The target is a DUF6875 domain-containing protein from Moraxella cuniculi. Its site combines the edge of a strand, a largely hydrophobic patch of strand side chains and a neighbouring loop. The binder is a helical miniprotein of 63 residues.

Target sequence: MCPFVPSAIKYNNIYFTYFDNADENQVCILIDKLITEYLGIKNASKNKYLSIIVLFPENYSIETLAKVHIQSKIPCINNHIMLGVLFADNNAPSLHSTSFFPLRTQVPCLVMRDLTVHDLLFLNPKHYSIKQRINFLQKFIERFNNTTSIKNQEEVLQAKQLLNDYLQEISNAQ

Starting binder: DKVEIFKKLLENPDASEEFNEALRIIIEYFKENKVTMLPLETAVEIFAAEGEEFKDEIEEILQ

A model of the two together, with the target as the first chain:
Amino acid sequence: MCPFVPSAIKYNNIYFTYFDNADENQVCILIDKLITEYLGIKNASKNKYLSIIVLFPENYSIETLAKVHIQSKIPCINNHIMLGVLFADNNAPSLHSTSFFPLRTQVPCLVMRDLTVHDLLFLNPKHYSIKQRINFLQKFIERFNNTTSIKNQEEVLQAKQLLNDYLQEISNAQ
Amino acid sequence: DKVEIFKKLLENPDASEEFNEALRIIIEYFKENKVTMLPLETAVEIFAAEGEEFKDEIEEILQ
């Protein structure tokens, strides 16, 4: 199951859009505008679950898509929005099975959806600087810190521990 | 009914030729029309109109 879509399917709150632009910077600008539209739709619908699937040409550059994803995840998470990327040969295995690759599609796409408590595992990738990982963790904690759910409180505690470790790492490196 | 079929395809996207074909059909619709965003219900109607050749395979998957 694709982790970016299932709740929005249940509530018929899924939208598609199509980007056909080879310029990384222009696509990032389009995604900034899409974040604004995402927040507008969510506010108007009063539905907690929204997903926008951004489709690309089947022959789109995976290198460009990866760069767009890396850049645009930052403003998404700043707005408590998670951004996923799917393409053929995506070798990101599922946490449950190393032989299952849930992020593979032949049509390249980005999936924009609400940040969830289960996304903590996606907020510590090594291709981001430690300062940016600190920012991701701070936004996660900001989103979930006041939760009454015991499960969410455990994830928030783990995020706080990881954040503190990174803050000490920066302090010690000076 | 067709909405439910499309929802099942979205839940199992990673190996389904039907899912990738649905996405291609939606992309062709965007290319041919002056539209910036499509809600799921409209995408399902477009897929149902264009995806007839996969009907038997979809019905077999769904029982």

At the start, the binder's second helix covers target F16, Y18, L55 and V107, while binder T36, L38 and L40 form backbone hydrogen bonds along the target strand from I14 to T17. Nothing here is measured: all structures and effects on binding are computed. Each candidate is compared with the parent, meaning the best design so far.

Are F30->D and K31->G worth making in the binder?

Result: Probably not; binding is predicted to fall sharply. In the parent's second helix, F30 lies against target F16, T17 and Y18, and K31 also meets target Y18. The candidate cannot be placed reliably. A charge facing aromatic rings and a helix-loosening glycine could each be responsible.

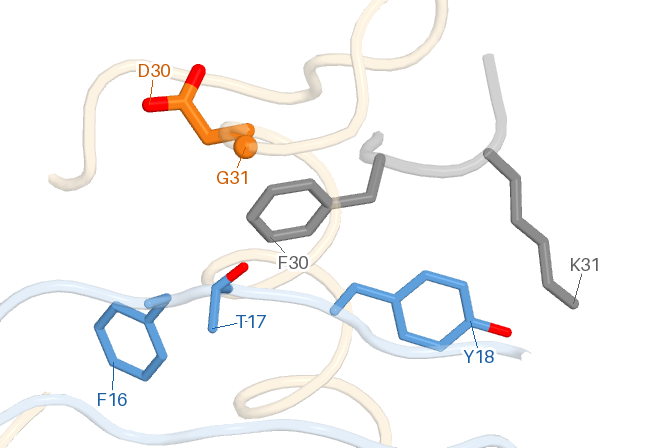
F30->D and K31->G laid onto the parent's pose, with old side chains gray, new ones orange and target F16, T17 and Y18 blue. In every panel, a dashed line is a polar contact in that particular model; some don't hold up in repeat predictions, and the text doesn't count them.

Does L23->F leave the binder's affinity intact?

Result: No, predicted affinity drops. Binder L23, in the second helix, rests on target L55 and V107. Phenylalanine keeps both and also reaches target F16, so an extra contact need not help. The rigid ring may fit this space less comfortably.

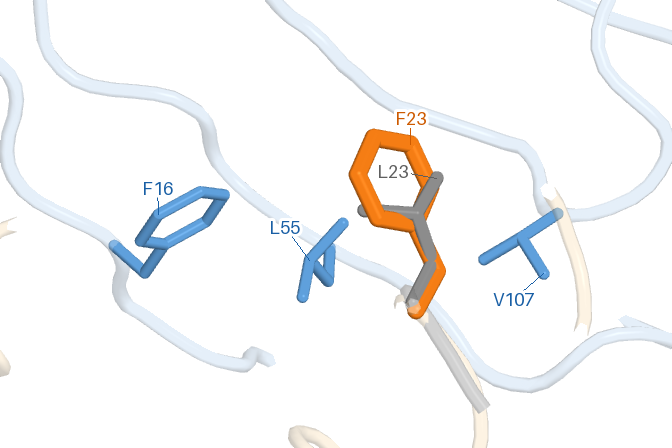
L23->F beside target F16, L55 and V107.

Do K31->L and T36->L improve recognition of the target?

Result: No, modelled recognition worsens. Binder position 31 still touches target Y18, and loop position 36 keeps its backbone hydrogen bond to target T17. These unchanged contacts do not explain the loss.

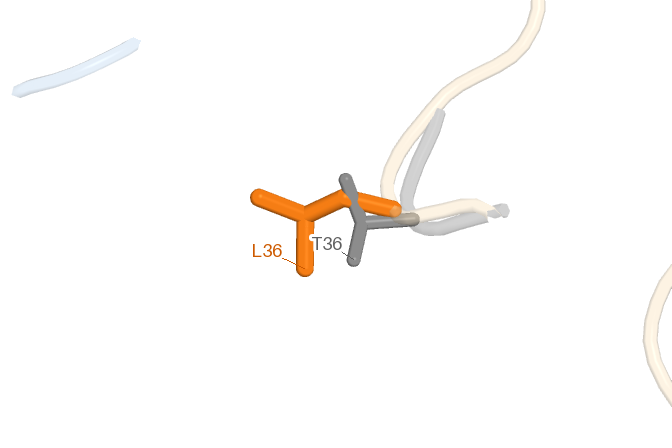
T36->L, with no target residue near enough to draw.

Is it worth introducing N12->A and E60->R?

Result: Probably, yes. A gain in binding is predicted. Neither original residue has a steady target contact. Now binder A12, in the first loop, grazes target R104, and binder R60, in the fourth helix, grazes target P102 and L103. The pose shifts, bringing binder A15, F54 and I58 onto target T105, F16 and I14 respectively, while binder F6 leaves target F16. This reseating may matter more than either light touch. Both replacements carry forward.

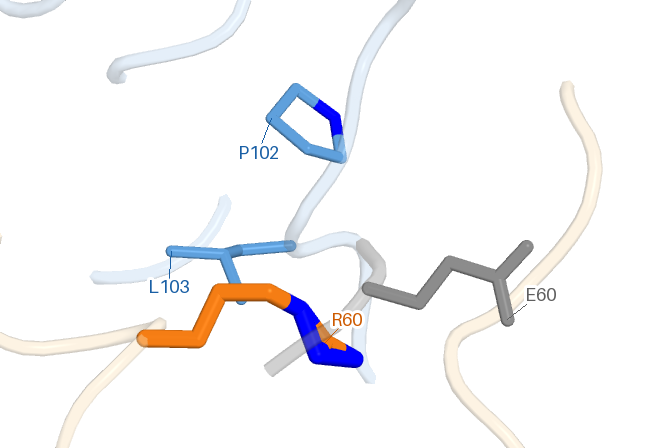
E60->R near target P102 and L103, with the old binder laid onto the new pose.

Does affinity survive M37->H together with E59->M?

Result: No, a large drop is predicted. Binder loop residue M37 nestles among target Y15, E37 and I52, while E59, in the binder's fourth helix, touches target I9. No dependable pose emerges for the candidate. Histidine may be too polar and rigid to stand in for methionine, though its effect is not isolated.

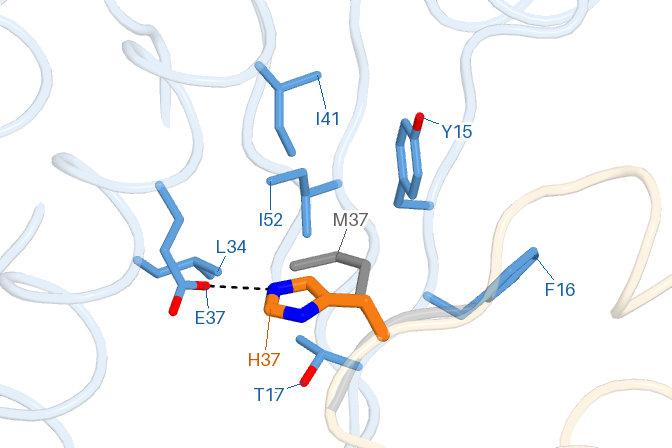
M37->H among target Y15, F16, T17, L34, E37, I41 and I52.

Do N20->F and L38->Y help the binder recognize its target?

Result: No, computed recognition is far worse. Binder N20 hydrogen-bonds to the backbone of target Q106, and binder L38 pairs backbones with target F16. The candidate's placement is uncertain. Phenylalanine cannot reproduce asparagine's side-chain hydrogen bond, and tyrosine might disturb the loop along the strand.

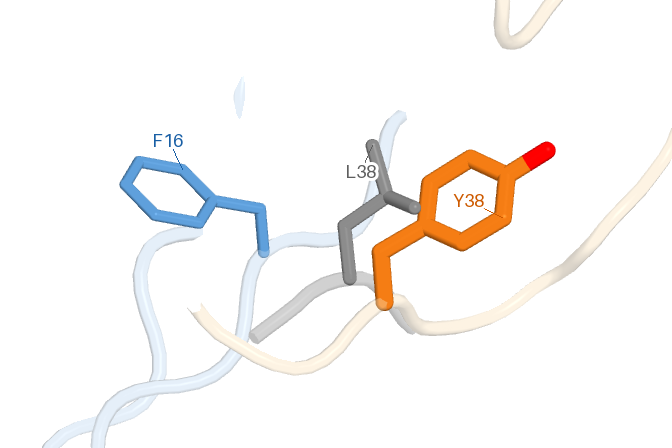
L38->Y beside target F16.

Would I26->L be worthwhile?

Result: Probably, yes; binding is expected to strengthen. Either side chain reaches from the second helix to target F16 and L55. Elsewhere, binder A12 gains contact with target F101 and P102 and a backbone hydrogen bond to R104, while binder E59 leaves target I9. Leucine branches farther from the backbone and generally suits helices better, which may help the binder settle. L26 joins the parent.

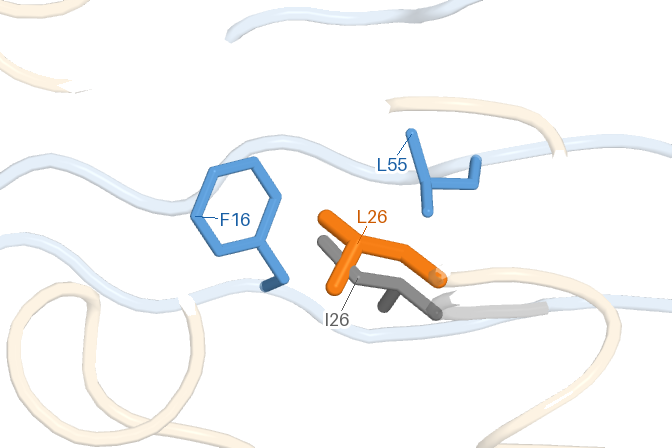
I26->L against target F16 and L55.

Do V3->I and E41->D leave affinity as it is?

Result: No, predicted affinity actually increases. Binder position 3, in the first helix, has no steady target contact before or after. In the third helix, D41 forms a salt bridge with target K10 that E41 lacks. The shorter acid plausibly positions its charge better, although I3 may contribute too. Both replacements are kept.

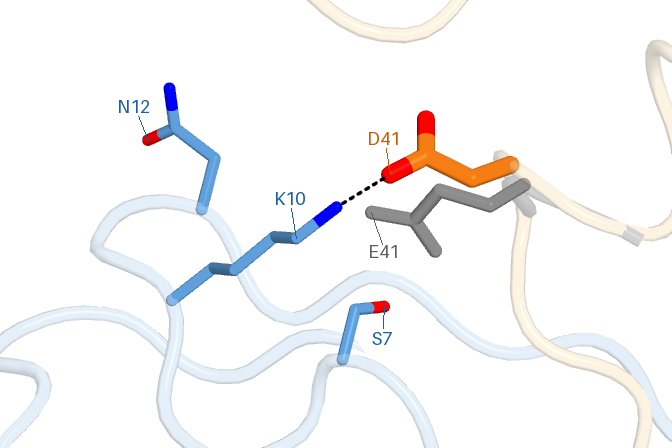
E41->D near target S7, K10 and N12.

Do L26->Q and E57->D confer better recognition?

Result: No, recognition is predicted to worsen greatly. Binder Q26 still meets target F16 and L55, but brings a polar amide to hydrophobic neighbours, a likely cost. Binder position 57 loses its light touch on target L103, and binder L23, I27 and I61 lose target T105, V107 and P102 respectively.

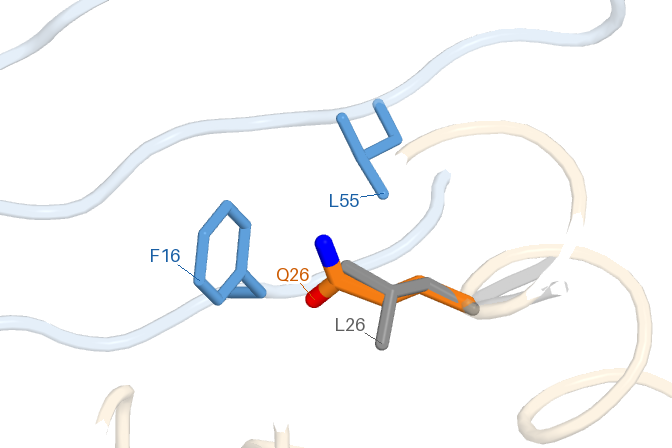
L26->Q against target F16 and L55.

Is there anything to gain from S16->D with P39->T?

Result: Probably not; much weaker binding is predicted. Binder loop position 16 still has no steady contact, and T39 touches target Y15 as proline does. Yet the pose moves: binder A12 and P13 lose their hydrogen bonds to target R104, and binder A15 leaves target L103. Either replacement could be altering the shape of its loop.

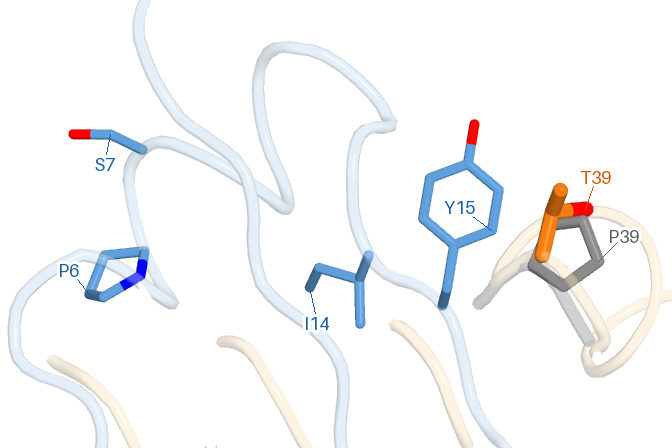
P39->T near target P6, S7, I14 and Y15.

Is affinity preserved when S16->D accompanies L23->F?

Result: No, computed affinity falls steeply. Binder D16 finds no partner, while position 23 trades target T105 for L55 and keeps V107. The pose shifts, and the binder's first loop again loses those contacts with target R104 and L103. D16 is a shared suspect, but F23 is also unfavorable alone in the starting binder.

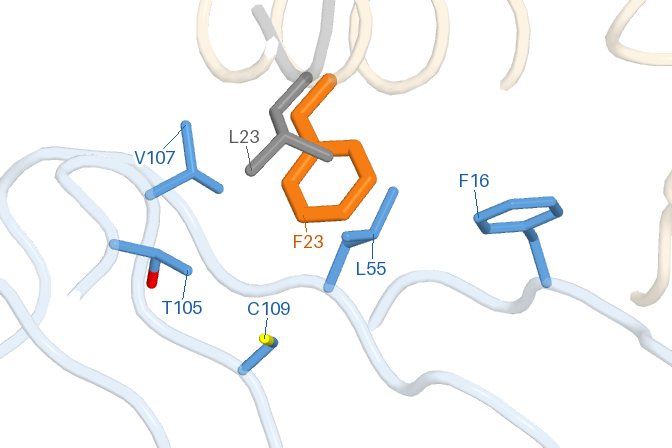
L23->F among target F16, L55, T105, V107 and C109.

Is the target better recognized with A15->L and E59->V?

Result: No, modelled recognition is much poorer. Binder L15 retains alanine's contacts with target L103, R104 and T105. Binder position 59 exchanges a faint touch on target I14 for I9 and Y11. Despite gains elsewhere, binder F19 loses target L103 and T105, and binder L23 also loses T105. The bulkier leucine may be displacing its neighbours.

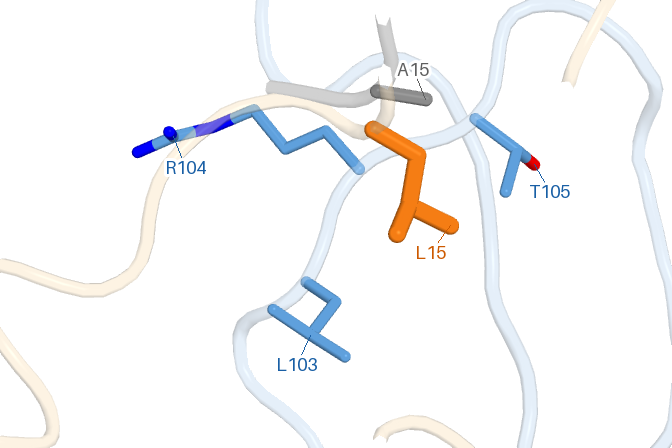
A15->L beside target L103, R104 and T105.

Do I27->V and D41->W pay off?

Result: Probably not; a large loss of binding is expected. Binder I27 spans target Y18, L55 and V107, whereas the shorter valine misses V107. W41 forfeits the salt bridge to target K10 and gains no steady contact. The pose also shifts, with contacts to target L103 and R104 lost. Both replacements may contribute.

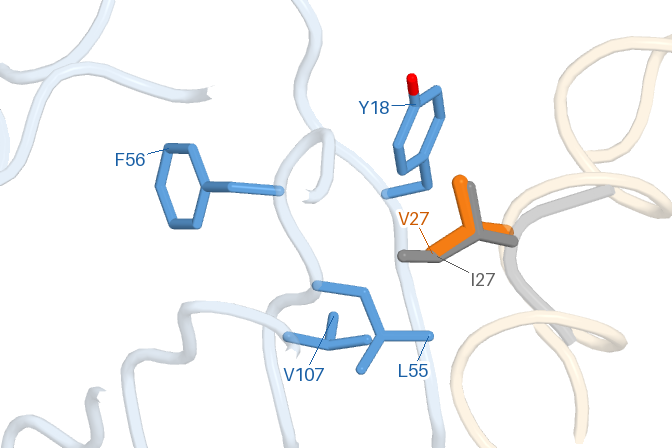
I27->V near target Y18, L55, F56 and V107.

Does K55->Q keep affinity intact?

Result: No, predicted affinity drops sharply. Neither residue at this fourth-helix position steadily touches the target. Even so, the pose shifts, and binder A12, L23 and I27 lose links to target R104, T105 and V107 respectively. Direct contacts offer no explanation; an effect on the binder's own fold or charge is possible.

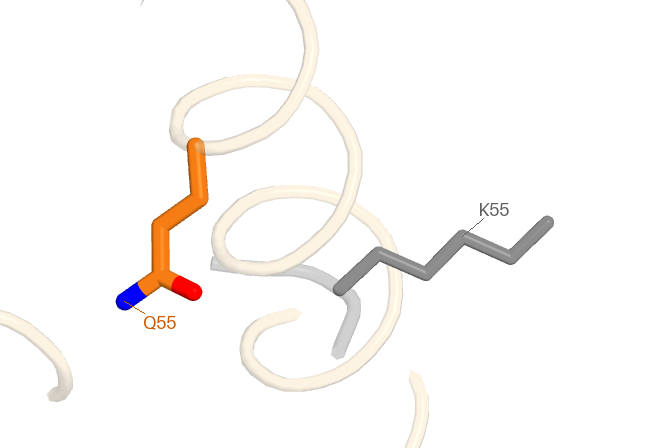
K55->Q with the old binder laid onto the new pose and no target residue close enough to show.

Does E59->A improve recognition?

Result: No; computed recognition is about the same. The binder swaps a marginal contact with target I14 for one with Y11, suggesting that this glutamate contributes little. The parent keeps E59.

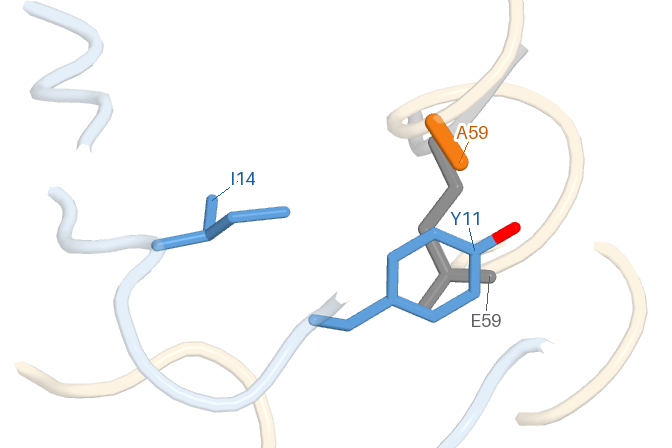
E59->A near target Y11 and I14.

Are R24->Y and L62->Y worth adopting?

Result: Probably not; binding is predicted to weaken greatly. Binder Y24 touches target E58 and V107 but cannot supply arginine's salt bridge to E58. Binder L62 sits against target I14, S51 and I53, whereas Y62 holds no steady contact, perhaps because it is too large. The pose moves, and the binder's first loop loses hydrogen bonds to target R104.

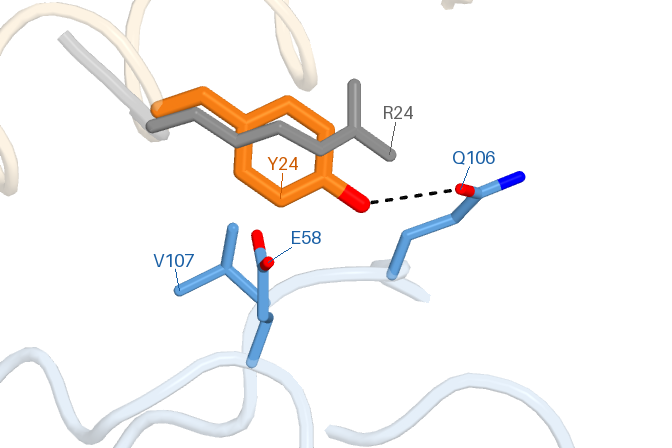
R24->Y near target E58, Q106 and V107.

Does affinity hold up under F30->D and I61->L?

Result: No, modelled affinity is far lower. Binder F30 covers target F16, T17, Y18 and L55, and binder I61 meets target P102 and L103. As with the earlier D30 candidate, no reliable pose is found. That points to a poorly tolerated charge on this patch, although F30->D is never tested alone.

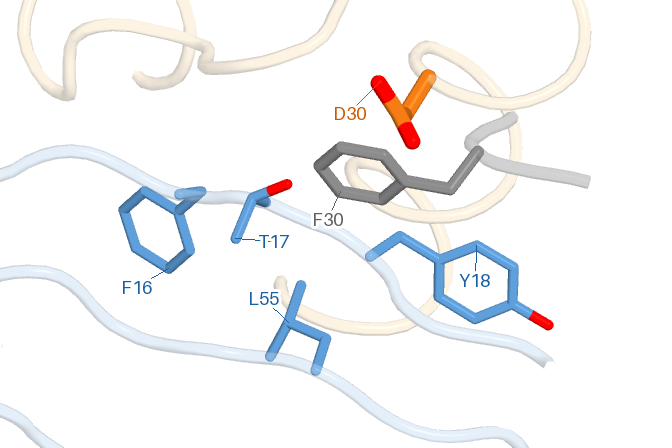
F30->D against target F16, T17, Y18 and L55.

Does A22->F give better recognition of the target?

Result: No, predicted recognition declines. Binder A22, in the second helix, has no steady target contact. Phenylalanine reaches target F16, but the pose shifts, binder F54 and I58 lose that same residue, and I58 also leaves target I14. The new ring seems to compete with the fourth helix for space.

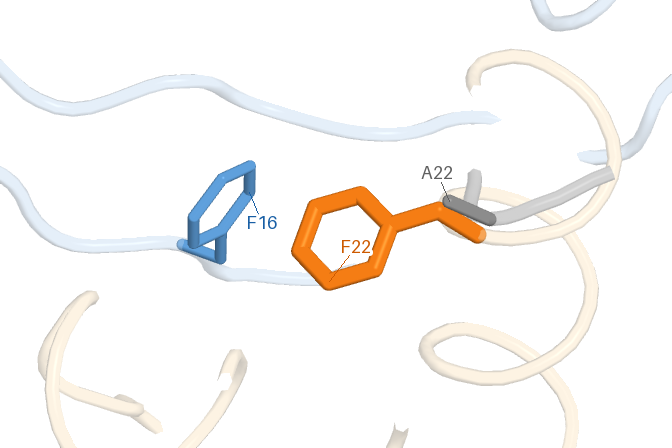
A22->F beside target F16.

The best design overall carries V3->I, N12->A, I26->L, E41->D and E60->R. It has a confidently modelled interface and is predicted to bind far better than the starting binder.

Final binder: DKIEIFKKLLEAPDASEEFNEALRILIEYFKENKVTMLPLDTAVEIFAAEGEEFKDEIERILQ

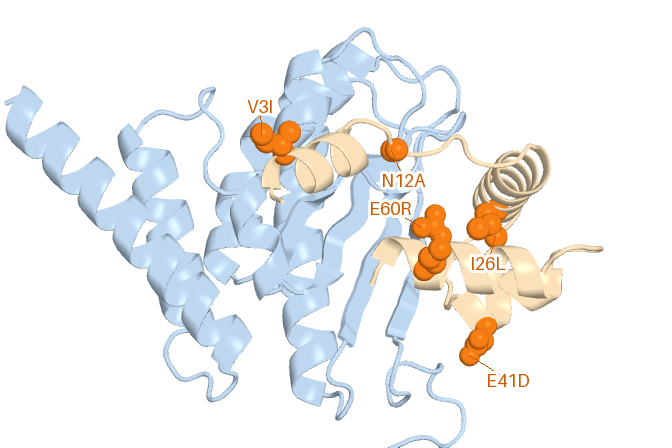
The final complex, with the target pale blue, the binder pale orange and side chains that differ from the start as orange spheres.

Against this target, the predictions favor a closely fitted hydrophobic face. Binder L23, L26, I27 and F30 cover target F16, Y18, L55 and V107, with leucine preferred to isoleucine at 26 and to phenylalanine at 23. Binder F54, I58, I61 and L62 extend that face toward target I14, I53, P102 and L103, and the binder's flexible M37 fits beside target Y15 and I52.

Around this face, the favored design uses backbone hydrogen bonds: binder T36, L38 and L40 follow the target strand, and binder A12, P13 and A15 hold target R104. It also has an amide at binder position 20 for target Q106, a positive charge at 24 for target E58 and a short acid at 41 for target K10, though support for these side chains comes from paired replacements.

The predictions disfavor aromatic rings at binder positions 22 and 23, glutamine in place of K55, and candidates that put polar groups at 26 or 30. Added bulk is best avoided wherever it wins a new contact at the expense of the binder's hold on the target loop or hydrophobic patch.